The target is a bacteriophage SP-beta YorD domain-containing protein from Clostridiaceae, or possibly one domain of it. The site we are looking at has two main parts, an exposed strand edge and a long helix, with loops around them.

Here is the target sequence: MRYAQIDENGICFADSYLSGEVNANDMVPLDENVISPLGKKYCDGKWQEVEQLQQIQLENDTEMIMQAITDLELENIKAQQQRQALAQQITNLELMILQGGE

And here is our starting design, a 94-residue minibinder: SNGAEMLREATKRFLENVIEDHPDWRVRVTVEPGVHEDPKDGPLPYFEFRIVVYDKNDRSRPIPLKFSFLFPFVATGFKRVMRAVAEELLQKLN

Structure prediction before any mutation:
Amino acid sequence: MRYAQIDENGICFADSYLSGEVNANDMVPLDENVISPLGKKYCDGKWQEVEQLQQIQLENDTEMIMQAITDLELENIKAQQQRQALAQQITNLELMILQGGE
Amino acid sequence: SNGAEMLREATKRFLENVIEDHPDWRVRVTVEPGVHEDPKDGPLPYFEFRIVVYDKNDRSRPIPLKFSFLFPFVATGFKRVMRAVAEELLQKLN
């Protein structure tokens, strides 16, 4: 399934081929063979050219990439913490069952 | 480029963590920089991600994912795309 991902202004920032169906307000279905709407604005069921896209070019490449990676690593840490907390809750429940079953 | 390799490694690490409860599954990631020609704005840099998640014991049913991603949105969009990929993978594997 092919989707355009749009930002808060309707600008397509990603053109994605996912293996399943996604139903979300920021995911616009695309036919497999249409020209990618990257950088275009989605408005009233149509894609429109945008006057000018924001360009953050060569001078900031590494900083932008490092920020994006840092943001993703923070999500990863948060997910690991949630799994550890769940594992601790399961262990506590098992102990309560064993103690209560005596 | 160095940026593409950084994004590849970060993507691979993130997705390996997402599927860590499925020890027979593997993640392969490639990231290629590219240029999207735009008649109005000229060449726009982007990244093309290709991801394959597969069972090492049954290679007949891989989960292929691909997306093209405009560079100016990398700071704001990368996490959103990765979250969507993670949610889909967990739904497919669970």

Every structure here is computed, and every effect comes from a model's assessment of the predicted interface, with nothing measured. At the start, the binder's third strand pairs with the backbone of target Phe13, Asp15 and Tyr17. Its two helices lie against the target helix around Ile65, Ile69 and Leu72.

## Variant 1: p.Phe69Leu

The thing to know about p.Phe69Leu, in the binder's third strand, is that it is predicted to strengthen the interaction greatly. Both side chains rest against target Phe13. Nearby, binder Phe71 trades target Asp61 and Ile65 for Glu59, while binder Met6 and Lys40 gain contacts. Perhaps the smaller leucine lets the surfaces settle together more comfortably. We carry it forward.

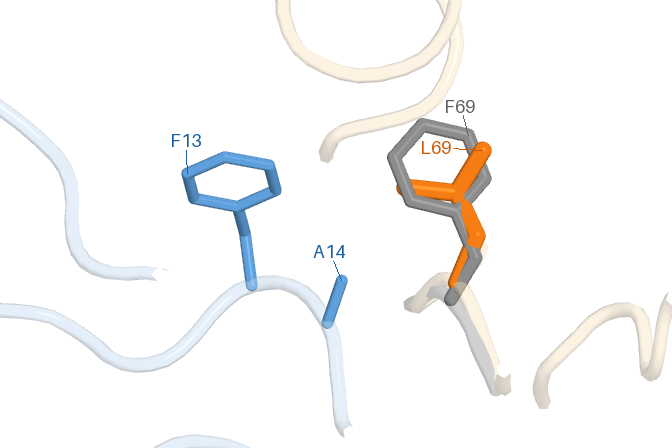
Here is p.Phe69Leu, with the old side chain in gray, the new one in orange, and target Phe13 and Ala14 in blue. The close-ups each come from a single predicted structure, whose polar contacts are dashed; a bond that most other predictions lack is treated as absent in the text.

## Variant 2: p.His36Trp and p.Leu69Ile

Adding p.His36Trp and p.Leu69Ile to the best design so far is expected to make binding weaker. In the first strand, tryptophan lies against target Ile35 and Ser36, giving up histidine's hydrogen bond to the Ser36 backbone and its contact with Leu38. Isoleucine only grazes target Phe13 and Ala14. Either edit could be responsible, and we keep neither.

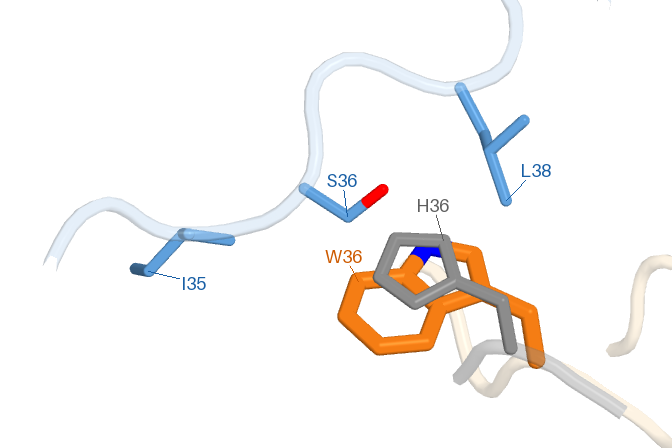
We see p.His36Trp beside target Ile35, Ser36 and Leu38.

## Variant 3: p.Asn17Tyr and p.Leu65His

With the best design so far as the baseline, p.Asn17Tyr and p.Leu65His leave predicted affinity about level. In the first helix, tyrosine leans on target Asn76, which asparagine only brushes. In the third strand, histidine takes over leucine's contact with target Leu18. We set both aside.

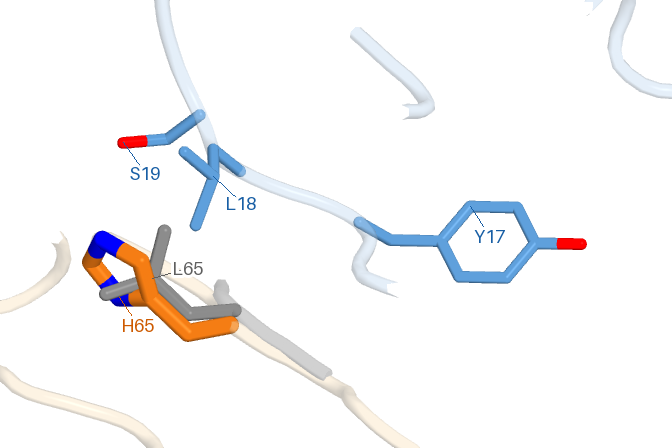
This is p.Leu65His with target Tyr17, Leu18 and Ser19.

## Variant 4: p.Glu88Asp

What to know about p.Glu88Asp, in the second helix, is that it strengthens the modelled interaction. Both acids touch target Leu18 and Ser19 and hydrogen-bond to the loop at Ser19 and Gly20. The shorter one may draw the surfaces closer, since binder Leu65 now reaches target Ser19 and binder Ala84 reaches target Met27, although binder Lys92 loses a contact. We keep the aspartate.

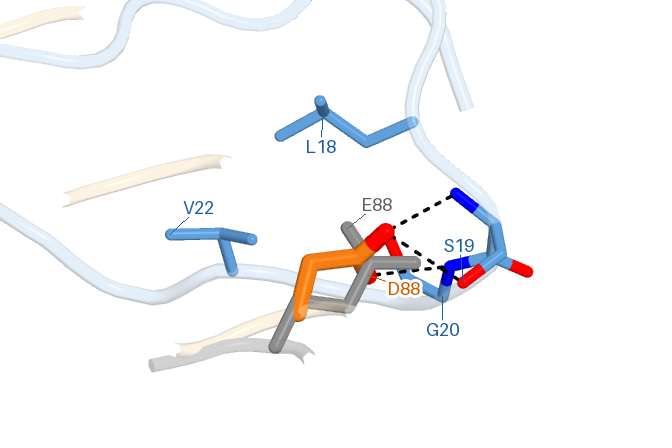
Target Leu18, Ser19, Gly20 and Val22 appear with p.Glu88Asp.

## Variant 5: p.Leu69Phe

Putting phenylalanine back with p.Leu69Phe is predicted to make binding weaker. In the best design so far, leucine only skims target Phe13 and Ala14, whereas the ring presses against Phe13. Binder Pro45 and Phe47 lose contacts as binder Asp41 and Phe71 gain others, suggesting that the extra bulk shifts how the binder sits. Leucine stays.

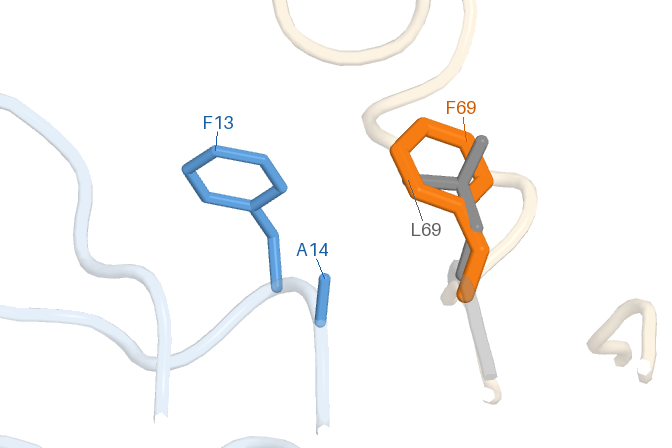
Here p.Leu69Phe is shown beside target Phe13 and Ala14.

## Variant 6: p.Asp41Leu and p.Pro72Ala

Against the best design so far, the loop edits p.Asp41Leu and p.Pro72Ala raise predicted affinity. The aspartate sits near target Glu49, another negative charge. Leucine removes that pairing and nestles against target Gly39 and Val50 through Leu53. Alanine touches target Gln55, where proline touches Ile56. Less repulsion and more packing make a plausible explanation, but we cannot divide the credit between the edits. Both go forward.

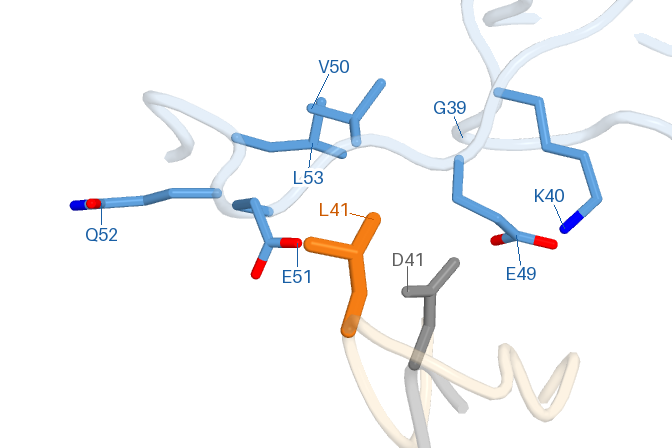
We see p.Asp41Leu with target Gly39, Lys40 and Glu49 through Leu53.

## Variant 7: p.Tyr46Leu

The point about p.Tyr46Leu is that it leaves the predicted interaction essentially alone. This second-strand tyrosine has no consistent contact with the target, and leucine hardly reaches target Leu38, so little seems to be at stake. We stay with tyrosine.

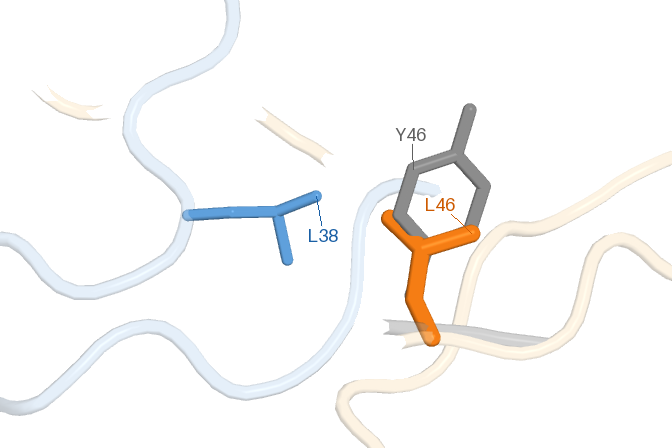
This view shows p.Tyr46Leu and target Leu38.

## Variant 8: p.Phe14His

Adding p.Phe14His to the first helix is expected to make little difference to binding. Phenylalanine lies against target Leu72 and Asn76; histidine keeps the first contact and turns the second into a hydrogen bond. Elsewhere, binder Glu20 loses its salt bridge to target Arg83, so gains and losses may cancel. The edit is not kept.

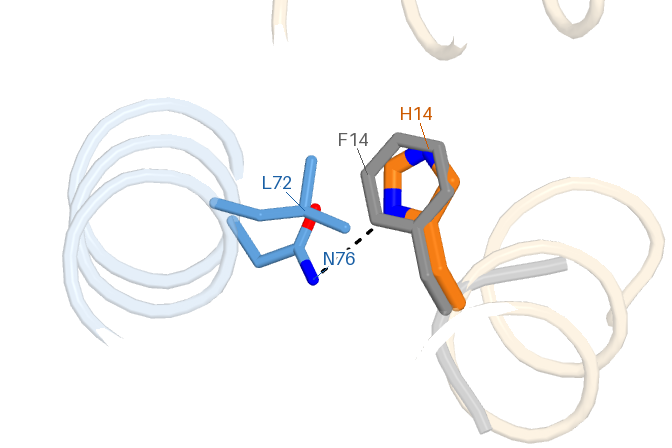
Target Leu72 and Asn76 are drawn beside p.Phe14His.

## Variant 9: p.Glu87His

Taking the best design so far as our reference, p.Glu87His holds computed affinity near baseline. This second-helix position is on the rim of the interface: glutamate just brushes target Val22 and Asn23, and histidine only Val22. Glutamate remains.

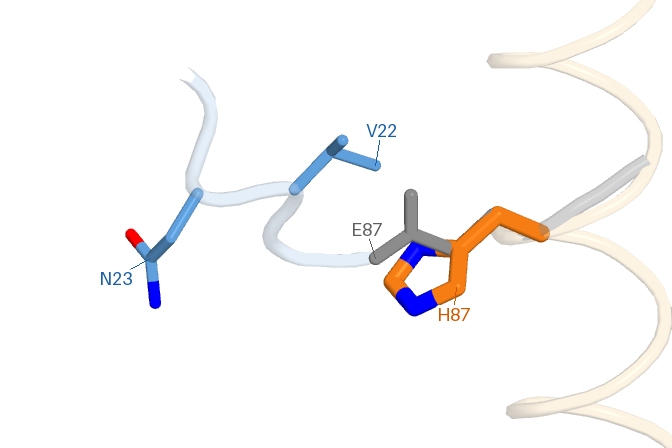
Here is p.Glu87His near target Val22 and Asn23.

## Variant 10: p.Asp38Ser and p.Phe67Ile

The thing to know about p.Asp38Ser with p.Phe67Ile is that the modelled interaction stays much the same. Serine removes a negative loop charge near target Glu49, but also a salt bridge to target Lys40, which may be an even trade. In the third strand, isoleucine meets target Ser16 as phenylalanine does. Neither goes forward.

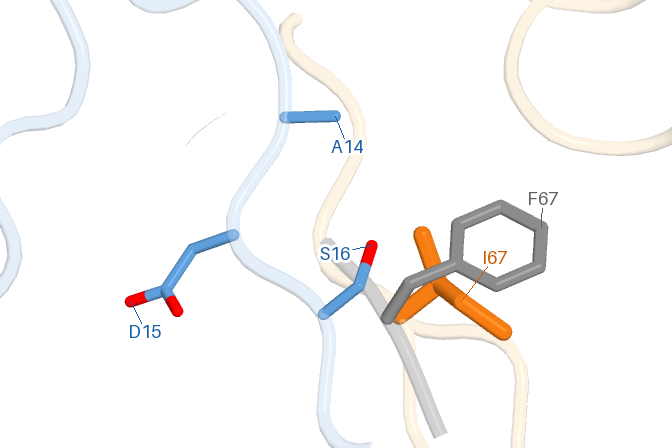
We see p.Phe67Ile alongside target Ala14, Asp15 and Ser16.

## Variant 11: p.His36Phe

With p.His36Phe added, binding is predicted to be about the same. Both rings sit against target Ser36 and Leu38, so either seems able to cover this patch. We retain histidine.

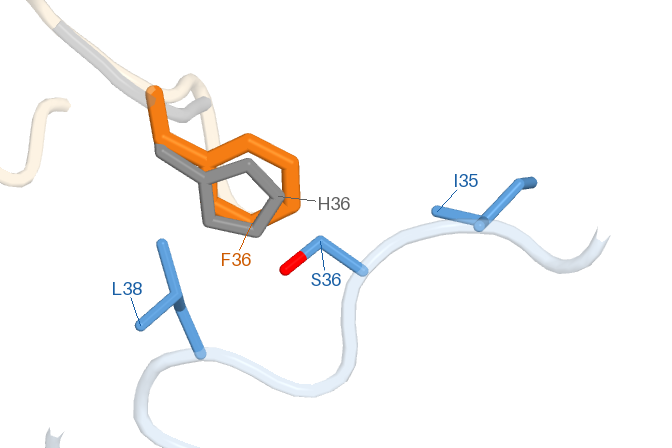
This is p.His36Phe with target Ile35, Ser36 and Leu38.

## Variant 12: p.Ala75Arg and p.Lys79Arg

Relative to the best design so far, p.Ala75Arg and p.Lys79Arg keep predicted affinity near baseline. Both second-helix arginines add packing and form salt bridges, Arg75 to target Glu59 and Arg79 to target Glu75, while binder Arg80 and Asp88 each lose a contact. Surface salt bridges often do little more than repay the cost of shedding water, which may apply here. We leave both out.

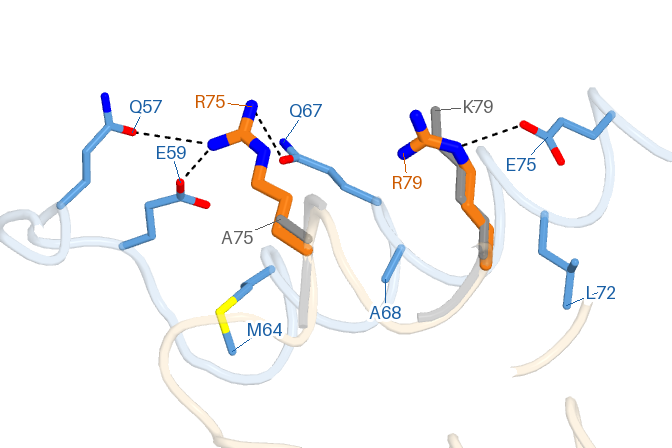
Here p.Ala75Arg and p.Lys79Arg appear with target residues including Glu59, Gln67, Leu72 and Glu75.

## Variant 13: p.Phe14Ser

What matters about p.Phe14Ser is that it leaves the computed interaction roughly unchanged. Like histidine, serine still touches target Leu72 and hydrogen-bonds to Asn76. That polar contact may make up for the missing ring. Phenylalanine stays.

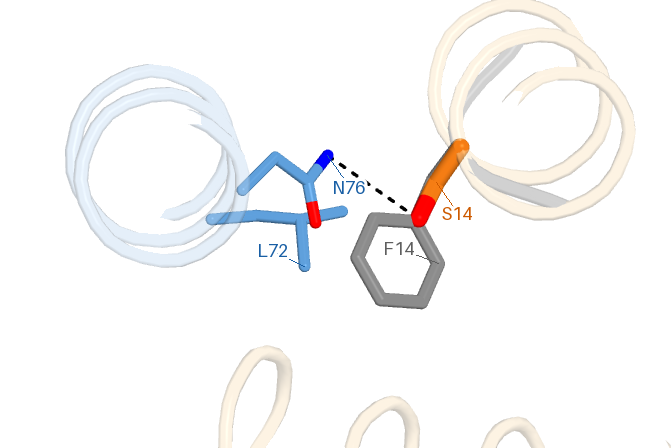
Target Leu72 and Asn76 are shown with p.Phe14Ser.

## Variant 14: p.Asp88Val

Introducing p.Asp88Val is expected to leave binding about where it is. Valine gives up aspartate's hydrogen bonds but fits against target Leu18, Ser19 and Gly20, while binder Pro64, Gln91 and Lys92 form new hydrogen bonds to that loop. Since valine matches aspartate, and aspartate beats glutamate, shortness may matter more than charge. We keep aspartate.

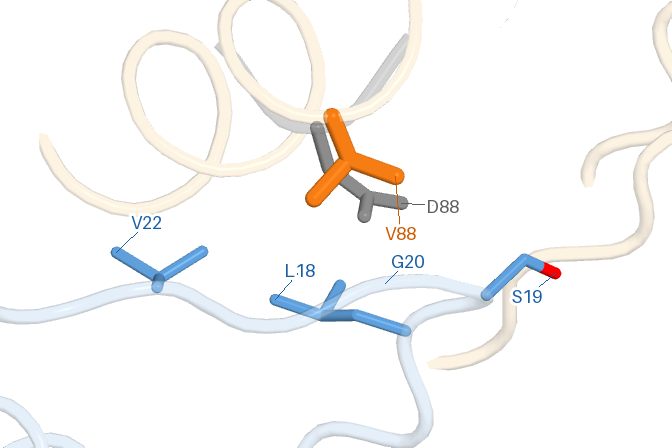
We see p.Asp88Val beside target Leu18, Ser19, Gly20 and Val22.

## Variant 15: p.Arg80Tyr

With the best design so far as the baseline, p.Arg80Tyr keeps predicted affinity about level. This second-helix arginine forms salt bridges with target Glu8 and Asp26, hydrogen-bonds to Gln5 and Ile6, and lies against Phe13. Tyrosine merely grazes target Gln5 and Phe13. Binder Val81 does pick up target Phe13, but the contacts don't explain why so much can be lost so cheaply. Arginine remains.

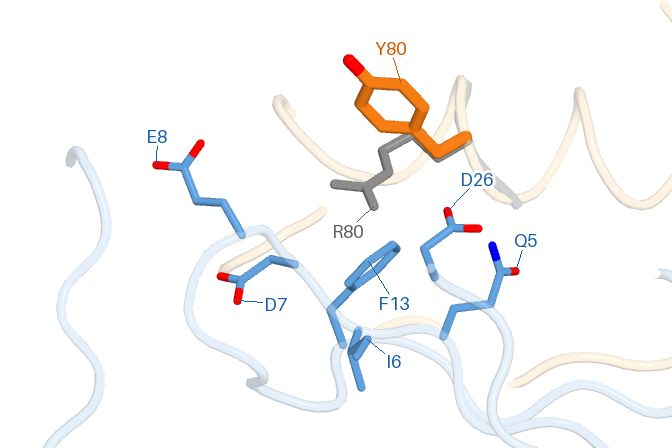
This view shows p.Arg80Tyr with target Gln5 through Glu8, Phe13 and Asp26.

## Variant 16: p.Val85Leu

The point about p.Val85Leu is that it has little effect on the modelled interaction. From the second helix, both side chains scarcely reach target Leu18, so the added carbon finds no new surface to cover. We stay with valine.

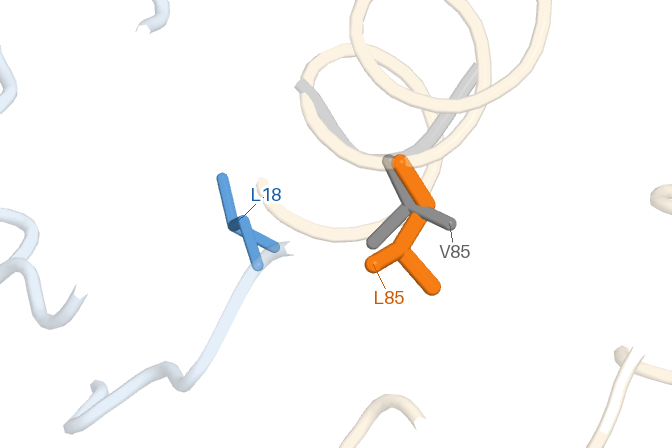
Here is p.Val85Leu near target Leu18.

## Variant 17: p.Phe47Val

Adding p.Phe47Val is predicted to make no real difference to binding. The second-strand phenylalanine has only a glancing contact with target Ile65. Valine loses it, but binder Phe71 now meets that residue and may compensate. The edit is not kept.

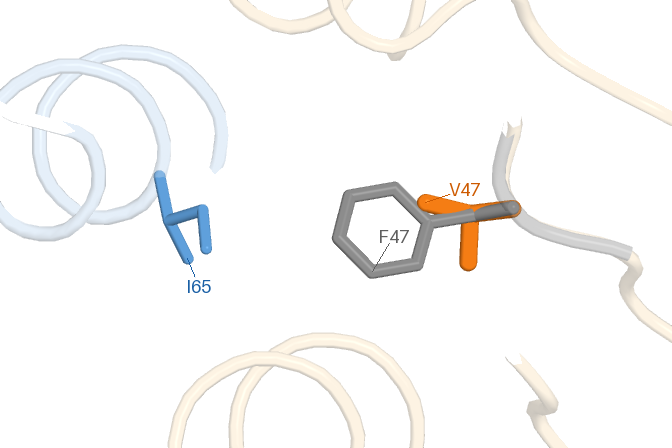
Target Ile65 is drawn with p.Phe47Val.

## The design and its target

The best design overall carries p.Asp41Leu, p.Phe69Leu, p.Pro72Ala and p.Glu88Asp. It is predicted to bind far better than the start, and its interface is modelled with confidence.

Here is its sequence: SNGAEMLREATKRFLENVIEDHPDWRVRVTVEPGVHEDPKLGPLPYFEFRIVVYDKNDRSRPIPLKFSLLFAFVATGFKRVMRAVAEDLLQKLN

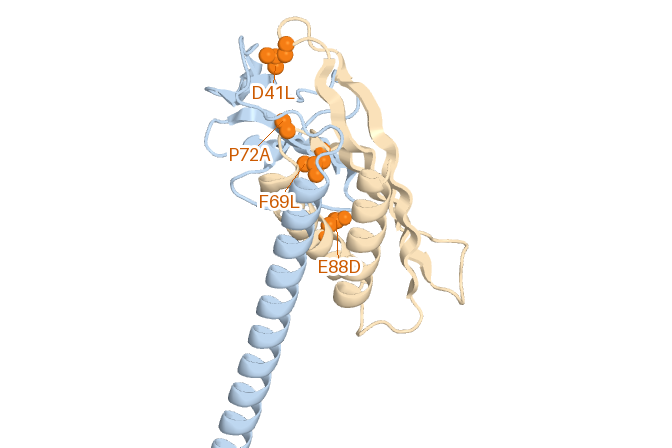
The whole final complex shows the target in pale blue, the binder in pale orange, and the side chains that differ from the start as orange spheres.

So what does this target want? The predictions favor a binder that extends its sheet, with the backbones of binder Lys66, Ser68 and Leu70 paired to target Tyr17, Asp15 and Phe13. Nonpolar side chains at binder positions 6, 7, 10, 78 and 82 cover the target helix, flanked by salt bridges from binder Arg13, Glu20 and Arg83. None of these positions is edited, so their roles are read from the structure alone.

Among the edited binder positions, the predictions favor leucine at 69, facing target Phe13, and a short side chain, aspartate or valine, at 88, against the target's Ser19 loop. They also favor leucine at 41 together with alanine at 72. Binder positions 14 and 80 tolerate quite different chemistry despite their contacts, and extra salt bridges or edits on the rim bring no clear predicted gain.

What the predictions would have us avoid in the binder is phenylalanine at 69, the longer glutamate at 88, tryptophan at 36 combined with isoleucine at 69, and possibly an acid at 41, next to target Glu49.